The target is a TadE/TadG family type IV pilus assembly protein from Sphingosinicellaceae.

Target sequence: MAKLARSRRGAVAAEFGLVMPLFISMFMGMVEYSFVYFTYGNMQAATRDVTRQLAVNTLMPGQAEAELKRRMPPWASDSVTVSVNQSAPSNPATNVITMTTDLPIAKATPIGFFTKAQTTDISSSVEMKQELPFVEVGA

Starting minibinder sequence: PIRRRIRRRIIRRIRRIFKRILRILTKIIFKIIDKILPDRQKNQLKRFIRRQERRMDRIIDIIFERLEAD

Backbone model:
Amino acid sequence: MAKLARSRRGAVAAEFGLVMPLFISMFMGMVEYSFVYFTYGNMQAATRDVTRQLAVNTLMPGQAEAELKRRMPPWASDSVTVSVNQSAPSNPATNVITMTTDLPIAKATPIGFFTKAQTTDISSSVEMKQELPFVEVGA
Amino acid sequence: PIRRRIRRRIIRRIRRIFKRILRILTKIIFKIIDKILPDRQKNQLKRFIRRQERRMDRIIDIIFERLEAD
């Protein structure tokens, strides 16, 4: 084999061989960040929306998890966990509803290029004072 | 001068390969998004990923312009 042809092309190939994995890793990291950011935004909006439904008595606390899972992206809906806390369940005038949602970051993306190695959770928490409509239910 | 011209030509070809790979990866990701998400939610995520693709395209330009100047 001719050493001259190998030495010139080998030097260029080795230099770009080191850069290519870094380039792919950087782009795939940005893509995973995009999915995580999208999932987090949807989770935060869903948490706020469901907490509001609890605060105005259109949703019962036992239904909160199912309703939040319905609003999540498909790759995250089975893995999200929900906690609902009420400071004074018997007293609507003073009751504060706190809804906390947690999702492993690996489940915030359908791809998981980097996040499979991570054990971090993304979380959202919303507090709302319970409110009753001015129009009373006549029961 | 001829060696520099050949080196610059090789670097420009590799730059085009990096940009092509970037576009192919983005298209694959968009196909996945199209398969998984409803039409309304797709556009927000696609715009964000397109923004990241443009950032990577600029980084490729910066790196390869520096390599050409050597």

All structures and binding effects described here come from computation, not from measurement.

## Mutant 1: I32F

I32, in the binder's first helix, has no steady contact with the target. Is predicted binding enhanced by I32F?

Yes, enhanced. The new phenylalanine packs against the target's F35 and P110, although binder Q44 loses contact with target F38. The larger ring probably reaches a nonpolar surface that isoleucine could not. I32F is carried forward into the running best.

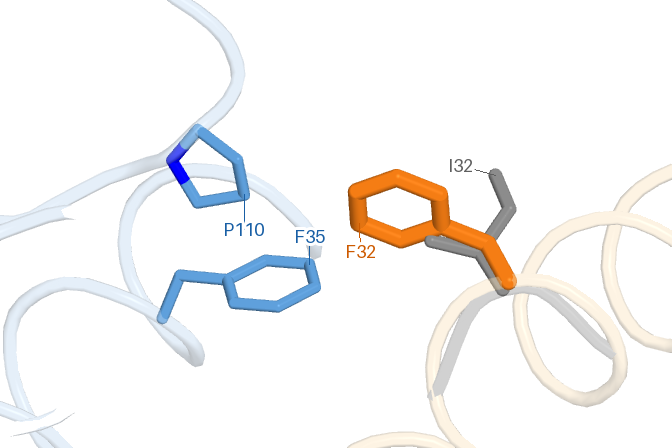
I32F beside target F35 and P110, with the old side chain in gray, the new one in orange and target residues in blue. The close-ups each come from a single predicted structure, whose polar contacts are dashed; a bond that most other predictions lack is treated as absent in the text.

## Mutant 2: Q52P

Q52, in the binder's second helix, rests against target M30. Could Q52P cost the binder some of its grip?

No, the modelled grip tightens. Proline keeps M30 and adds target F27, while binder L37 gains target P74 and binder Q44 regains target F38. A compact nonpolar ring may suit this greasy patch better than an amide does. Proline usually strains a helix, though, so the lesson may be specific to this site. Q52P joins the running best.

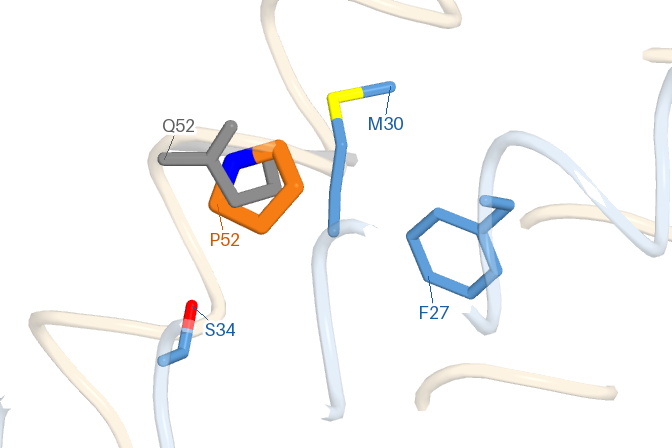
Q52P with target F27, M30 and S34.

## Mutant 3: L22Q and L45Y

Binder L22, in the first helix, touches target F23 and F27, and binder L45, in the second, touches target F35 and F38. What's the verdict on L22Q with L45Y?

Very unfavourable, with much weaker predicted binding. The binder cannot be placed on the target with any confidence, so there are no new contacts to read. A polar glutamine among aromatic rings could be costly, as could a bulky tyrosine in a leucine's space, but the two effects cannot be separated. Both leucines stay.

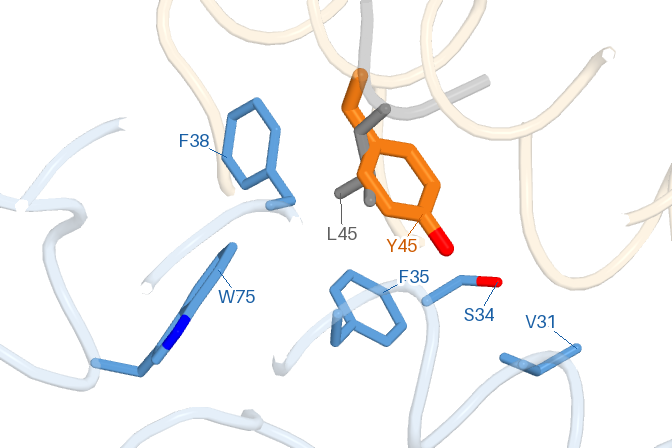
L45Y with target V31, S34, F35, F38 and W75.

## Mutant 4: E65D

E65, in the binder's second helix, makes no lasting contact with the target. How does E65D look for binding?

Unremarkable, with computed binding about the same. Aspartate makes no steady contact either, and shortening an acidic side chain away from the interface probably changes little that the target meets. The mutation is not kept.

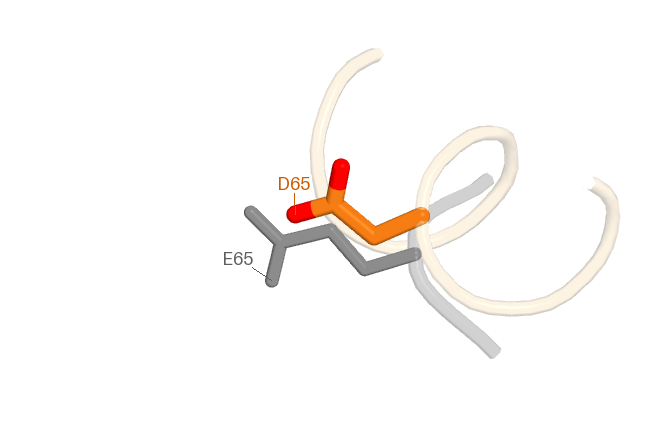
E65D, with no target residue near enough to be drawn.

## Mutant 5: I21S and L22Y

In the binder's first helix, I21 lies against target M20, and L22 against target F23 and F27. Do I21S and L22Y together enhance predicted binding?

No, it is greatly diminished. Serine only grazes target M20 and I24, while tyrosine still meets both phenylalanines. Binder I29 gains target F35 but loses F27. The small polar serine may leave a hydrophobic patch poorly covered, or tyrosine may crowd its neighbours; either or both could be responsible. Neither mutation is retained.

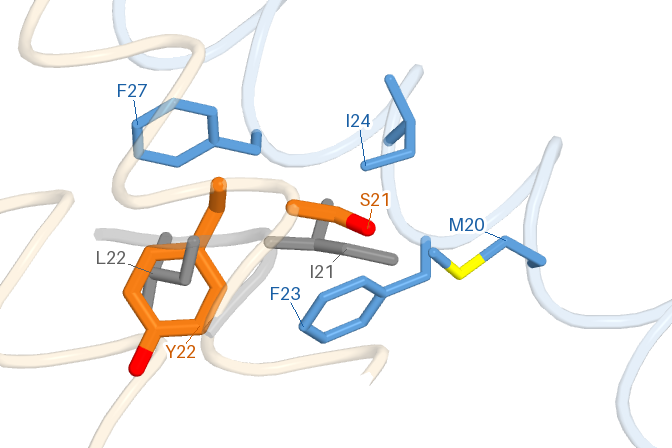
I21S and L22Y with target M20, F23, I24 and F27.

## Mutant 6: I21V and I36Q

Binder I21 contacts target M20, while I36, at the end of the first helix, sits against target W75 and P110. Could I21V with I36Q loosen the binder's grip?

No, the grip is predicted to tighten. Valine packs against both M20 and I24 of the target, whereas glutamine only brushes P74 and W75. Binder F32 picks up target W75, binder I29 gains target F35, and binder L37 shifts from target P74 to P73.

Valine preserves the nonpolar character that serine lacked, and glutamine may leave F32 room to reach W75. Neither can be credited alone, and both enter the running best.

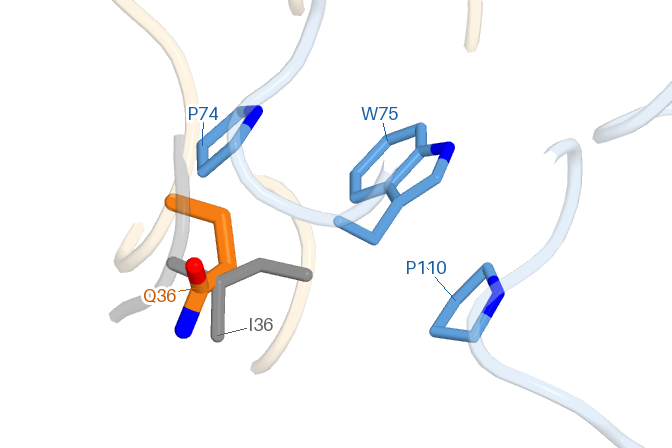
I36Q with target P74, W75 and P110.

## Mutant 7: L67A

L67, near the end of the binder's second helix, leans on target F16. What's the verdict on L67A?

Neutral. Predicted binding is essentially unchanged, even though alanine hardly reaches F16. Binder I14, F18 and F64 also cover that ring in the running best, which may make this outlying contact dispensable. L67 remains.

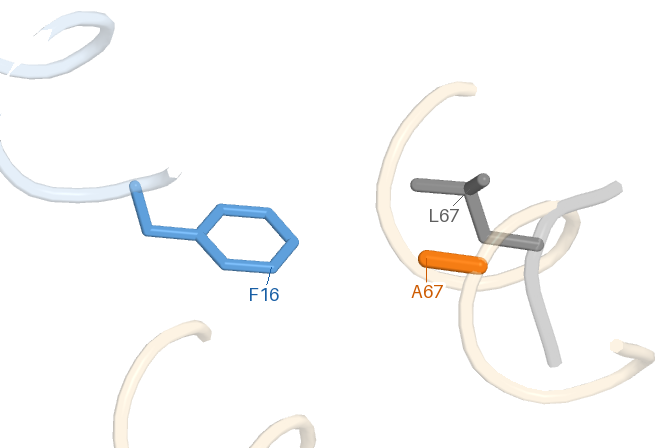
L67A beside target F16.

## Mutant 8: R3E

R3, at the start of the binder's first helix, sits close to another positive charge, target R8. How does R3E look for binding?

Unremarkable: the prediction scarcely moves. Glutamate does replace the like-charge pairing with a salt bridge to R8. An ion pair at the edge of an interface competes with water, which may explain why it brings no clear gain. R3E is not carried forward.

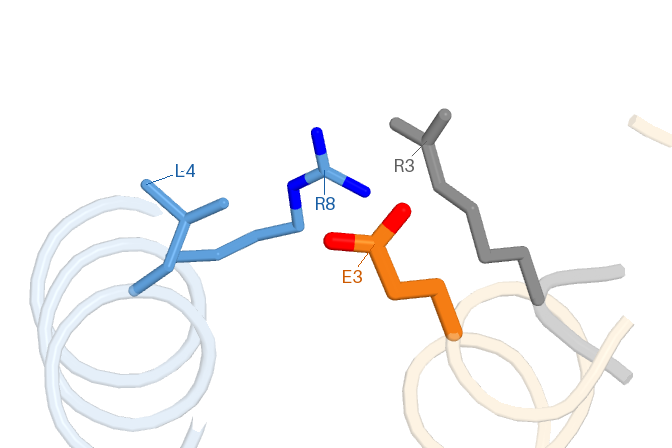
R3E with target L4 and R8.

## Mutant 9: L45V

Binder L45 packs against the target's F35 and F38. Is binding enhanced by the L45V mutant?

No, it is predicted to be diminished. Valine still touches both rings, and binder I10 gains target V12, while binder L37 loses target P73. Valine is shorter than leucine and less at home in a helix, so it may fill this space less snugly. Together with mutant 3, this suggests that the site is particular about size and shape. L45 stays.

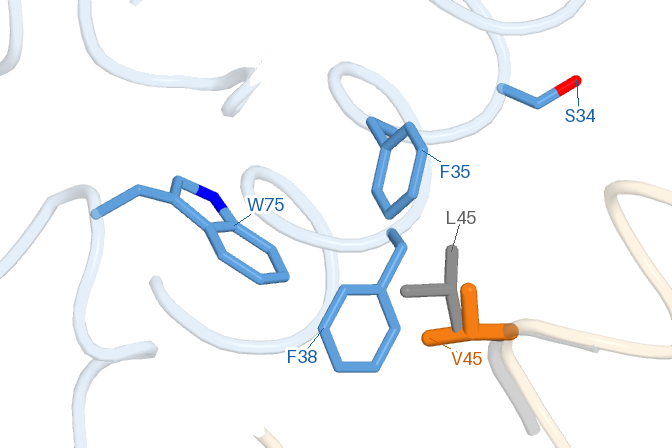
L45V with target S34, F35, F38 and W75.

## Mutant 10: R55I

R55, in the binder's second helix, has no consistent partner on the target. Could R55I cost the binder some grip?

No, the computed grip stays much as before. Isoleucine finds target M30, while binder L37 lets go of target P73. Binder P52 and M56 already contact M30 in the running best, so further coverage may add little. The mutation is set aside.

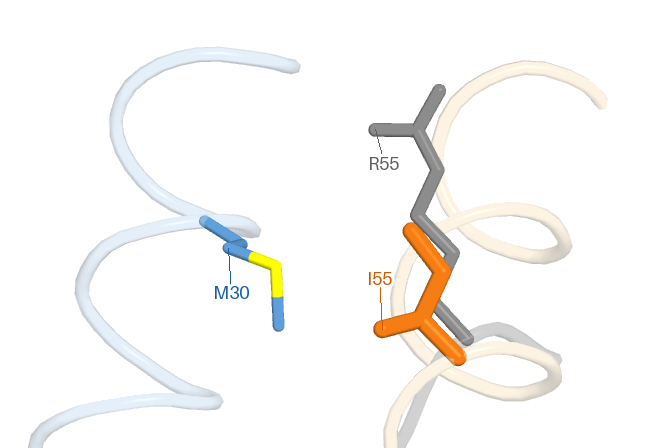
R55I beside target M30.

## Mutant 11: F18V and F64L

Binder F18, in the first helix, spans target F16, V19, M20 and F23. Binder F64, in the second, also touches F16. What's the verdict on F18V with F64L?

Strongly unfavourable, with far weaker modelled binding. Valine keeps only M20 and F23, and leucine moves to F23, so both positions abandon F16. Binder V21 loses target M20, and binder I29 loses target F27 and M28. Binder I6, I10 and I63 gain target R9, V12 and F23, respectively, without making up the loss.

The smaller side chains probably remove broad aromatic packing and let the helices shift, though each mutation's share is unknown. Both phenylalanines are retained.

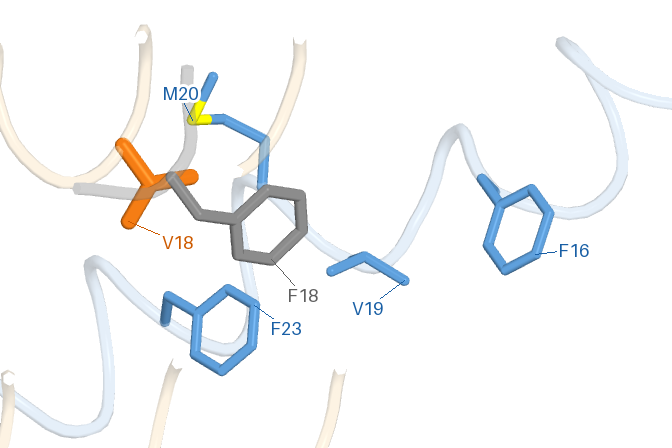
F18V with target F16, V19, M20 and F23.

## Mutant 12: I33V

I33, late in the binder's first helix, contacts target F35. How does I33V look for binding?

Unremarkable, with expected binding about level. Valine keeps the F35 contact, suggesting that isoleucine's extra carbon contributes little here. The running best keeps I33.

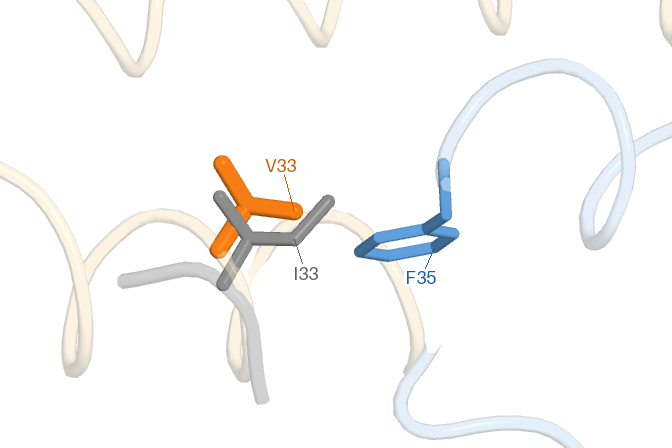
I33V beside target F35.

## Mutant 13: Q44Y

Q44, early in the binder's second helix, lies against target F38. Does Q44Y enhance predicted binding?

No, it diminishes it. Tyrosine still packs against F38, but binder F48 loses target Y37 and binder L37 loses target P73. The bulky ring may disturb an already well-covered patch. Losing P73 is unlikely to be the whole explanation, since mutant 10 tolerates that. Q44 stays.

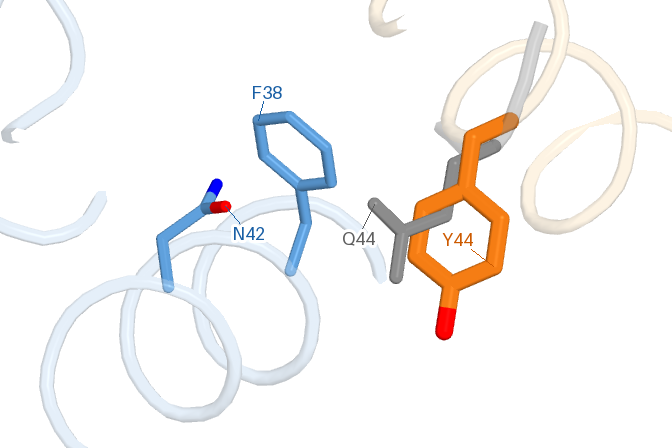
Q44Y with target F38 and N42.

## Mutant 14: R3E and K31D

Binder R3 lies near the like-charged target R8, while K31, further along the first helix, has no stable target contact. Could R3E with K31D weaken the binder's grip?

No, the predicted grip holds about steady. Neither acidic residue makes a lasting contact, and the salt bridge of mutant 8 does not reappear. Charge at these positions seems to matter little, and neither mutation is adopted.

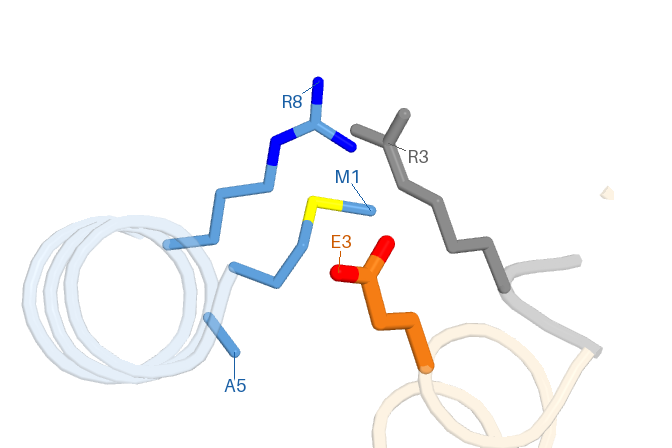
R3E with target M1, A5 and R8.

## Mutant 15: I17M

I17, in the binder's first helix, only skims target M20. What's the verdict on I17M?

Neutral. Computed binding is roughly unchanged, although the longer, flexible methionine now packs against M20. Binder F18 and V21 already cover that residue, perhaps leaving little to gain. The mutation is not kept.

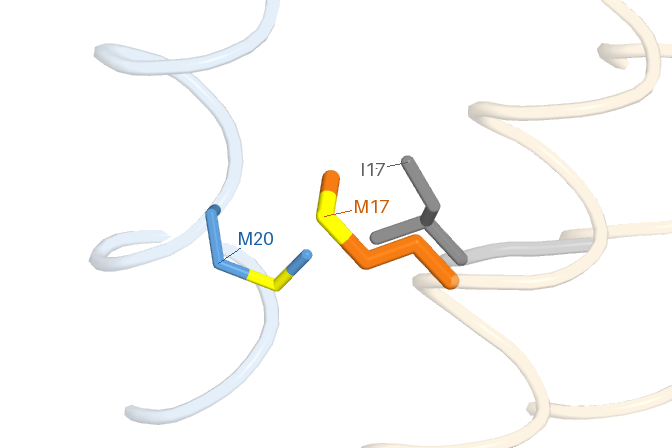
I17M beside target M20.

## Mutant 16: L22I and I33L

Binder L22 touches target F23 and F27, and binder I33 touches target F35. How does L22I with I33L look for binding?

Poor; predicted binding deteriorates. I22 keeps F27 but misses F23, while L33 still meets F35. Binder I29 loses target F27, and binder F32 loses target F35 and W75. Leucine and isoleucine differ in where they branch, so shape probably matters here as well as hydrophobicity. The loss cannot be assigned to either mutation alone, and both are dropped.

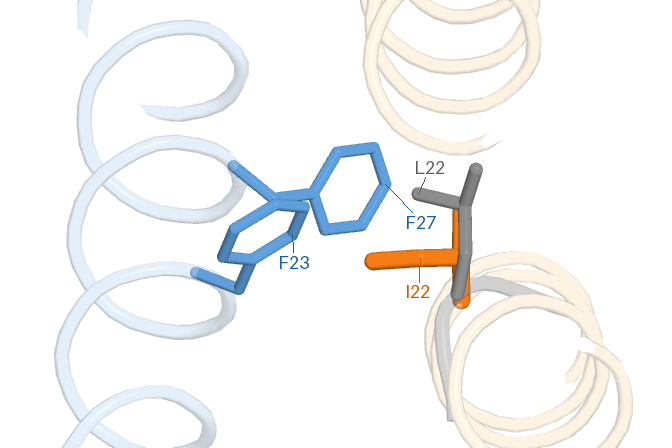
L22I with target F23 and F27.

## What the target wants

The best design overall is mutant 6, which carries I21V, I32F, I36Q and Q52P. It is predicted to bind far better than the starting design, with a confidently modelled interface.

Final sequence: PIRRRIRRRIIRRIRRIFKRVLRILTKIIFKFIDKQLPDRQKNQLKRFIRRPERRMDRIIDIIFERLEAD

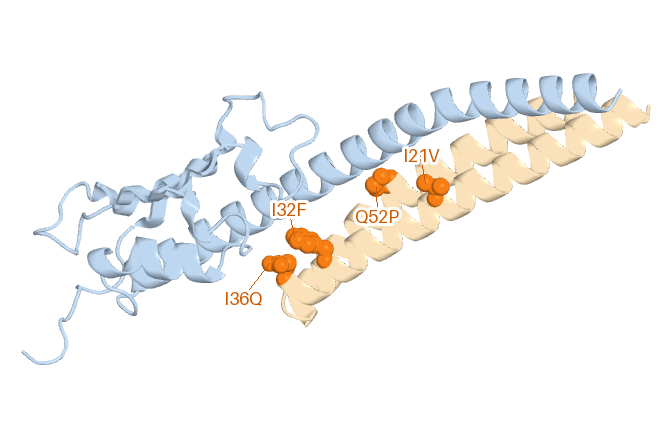
The final complex, with the target in pale blue, the binder in pale orange and the side chains that differ from the start as orange spheres.

The predictions favour two binder helices covering a long hydrophobic stretch of the target, from F16 to F38. At one end, they favour aromatic residues at binder 18 and 64 against target F16, with a small nonpolar residue at 21 against target M20 and I24. In the middle, binder L22, L25, I29, P52, M56 and I60 supply nonpolar packing around target F23, F27 and M30.

At the other end, the predictions favour phenylalanine at binder 32, reaching target F35, W75 and P110, and leucine at 45, against target F35 and F38. Binder L37 and F48 complete this patch, and binder Q41 hydrogen-bonds to target N42. Isoleucine or valine serves at binder 33, and glutamine is accommodated at 36.

The predictions discourage valine at binder 45, tyrosine at 44, and shrinking 18 and 64 together. Every mutant that replaces L22 also fares worse, although each carries a second mutation. Charge changes at the margins and extra contacts with already covered methionines bring no clear predicted gain. What the predictions favour is nonpolar side chains whose size and shape fit the target's aromatic surface.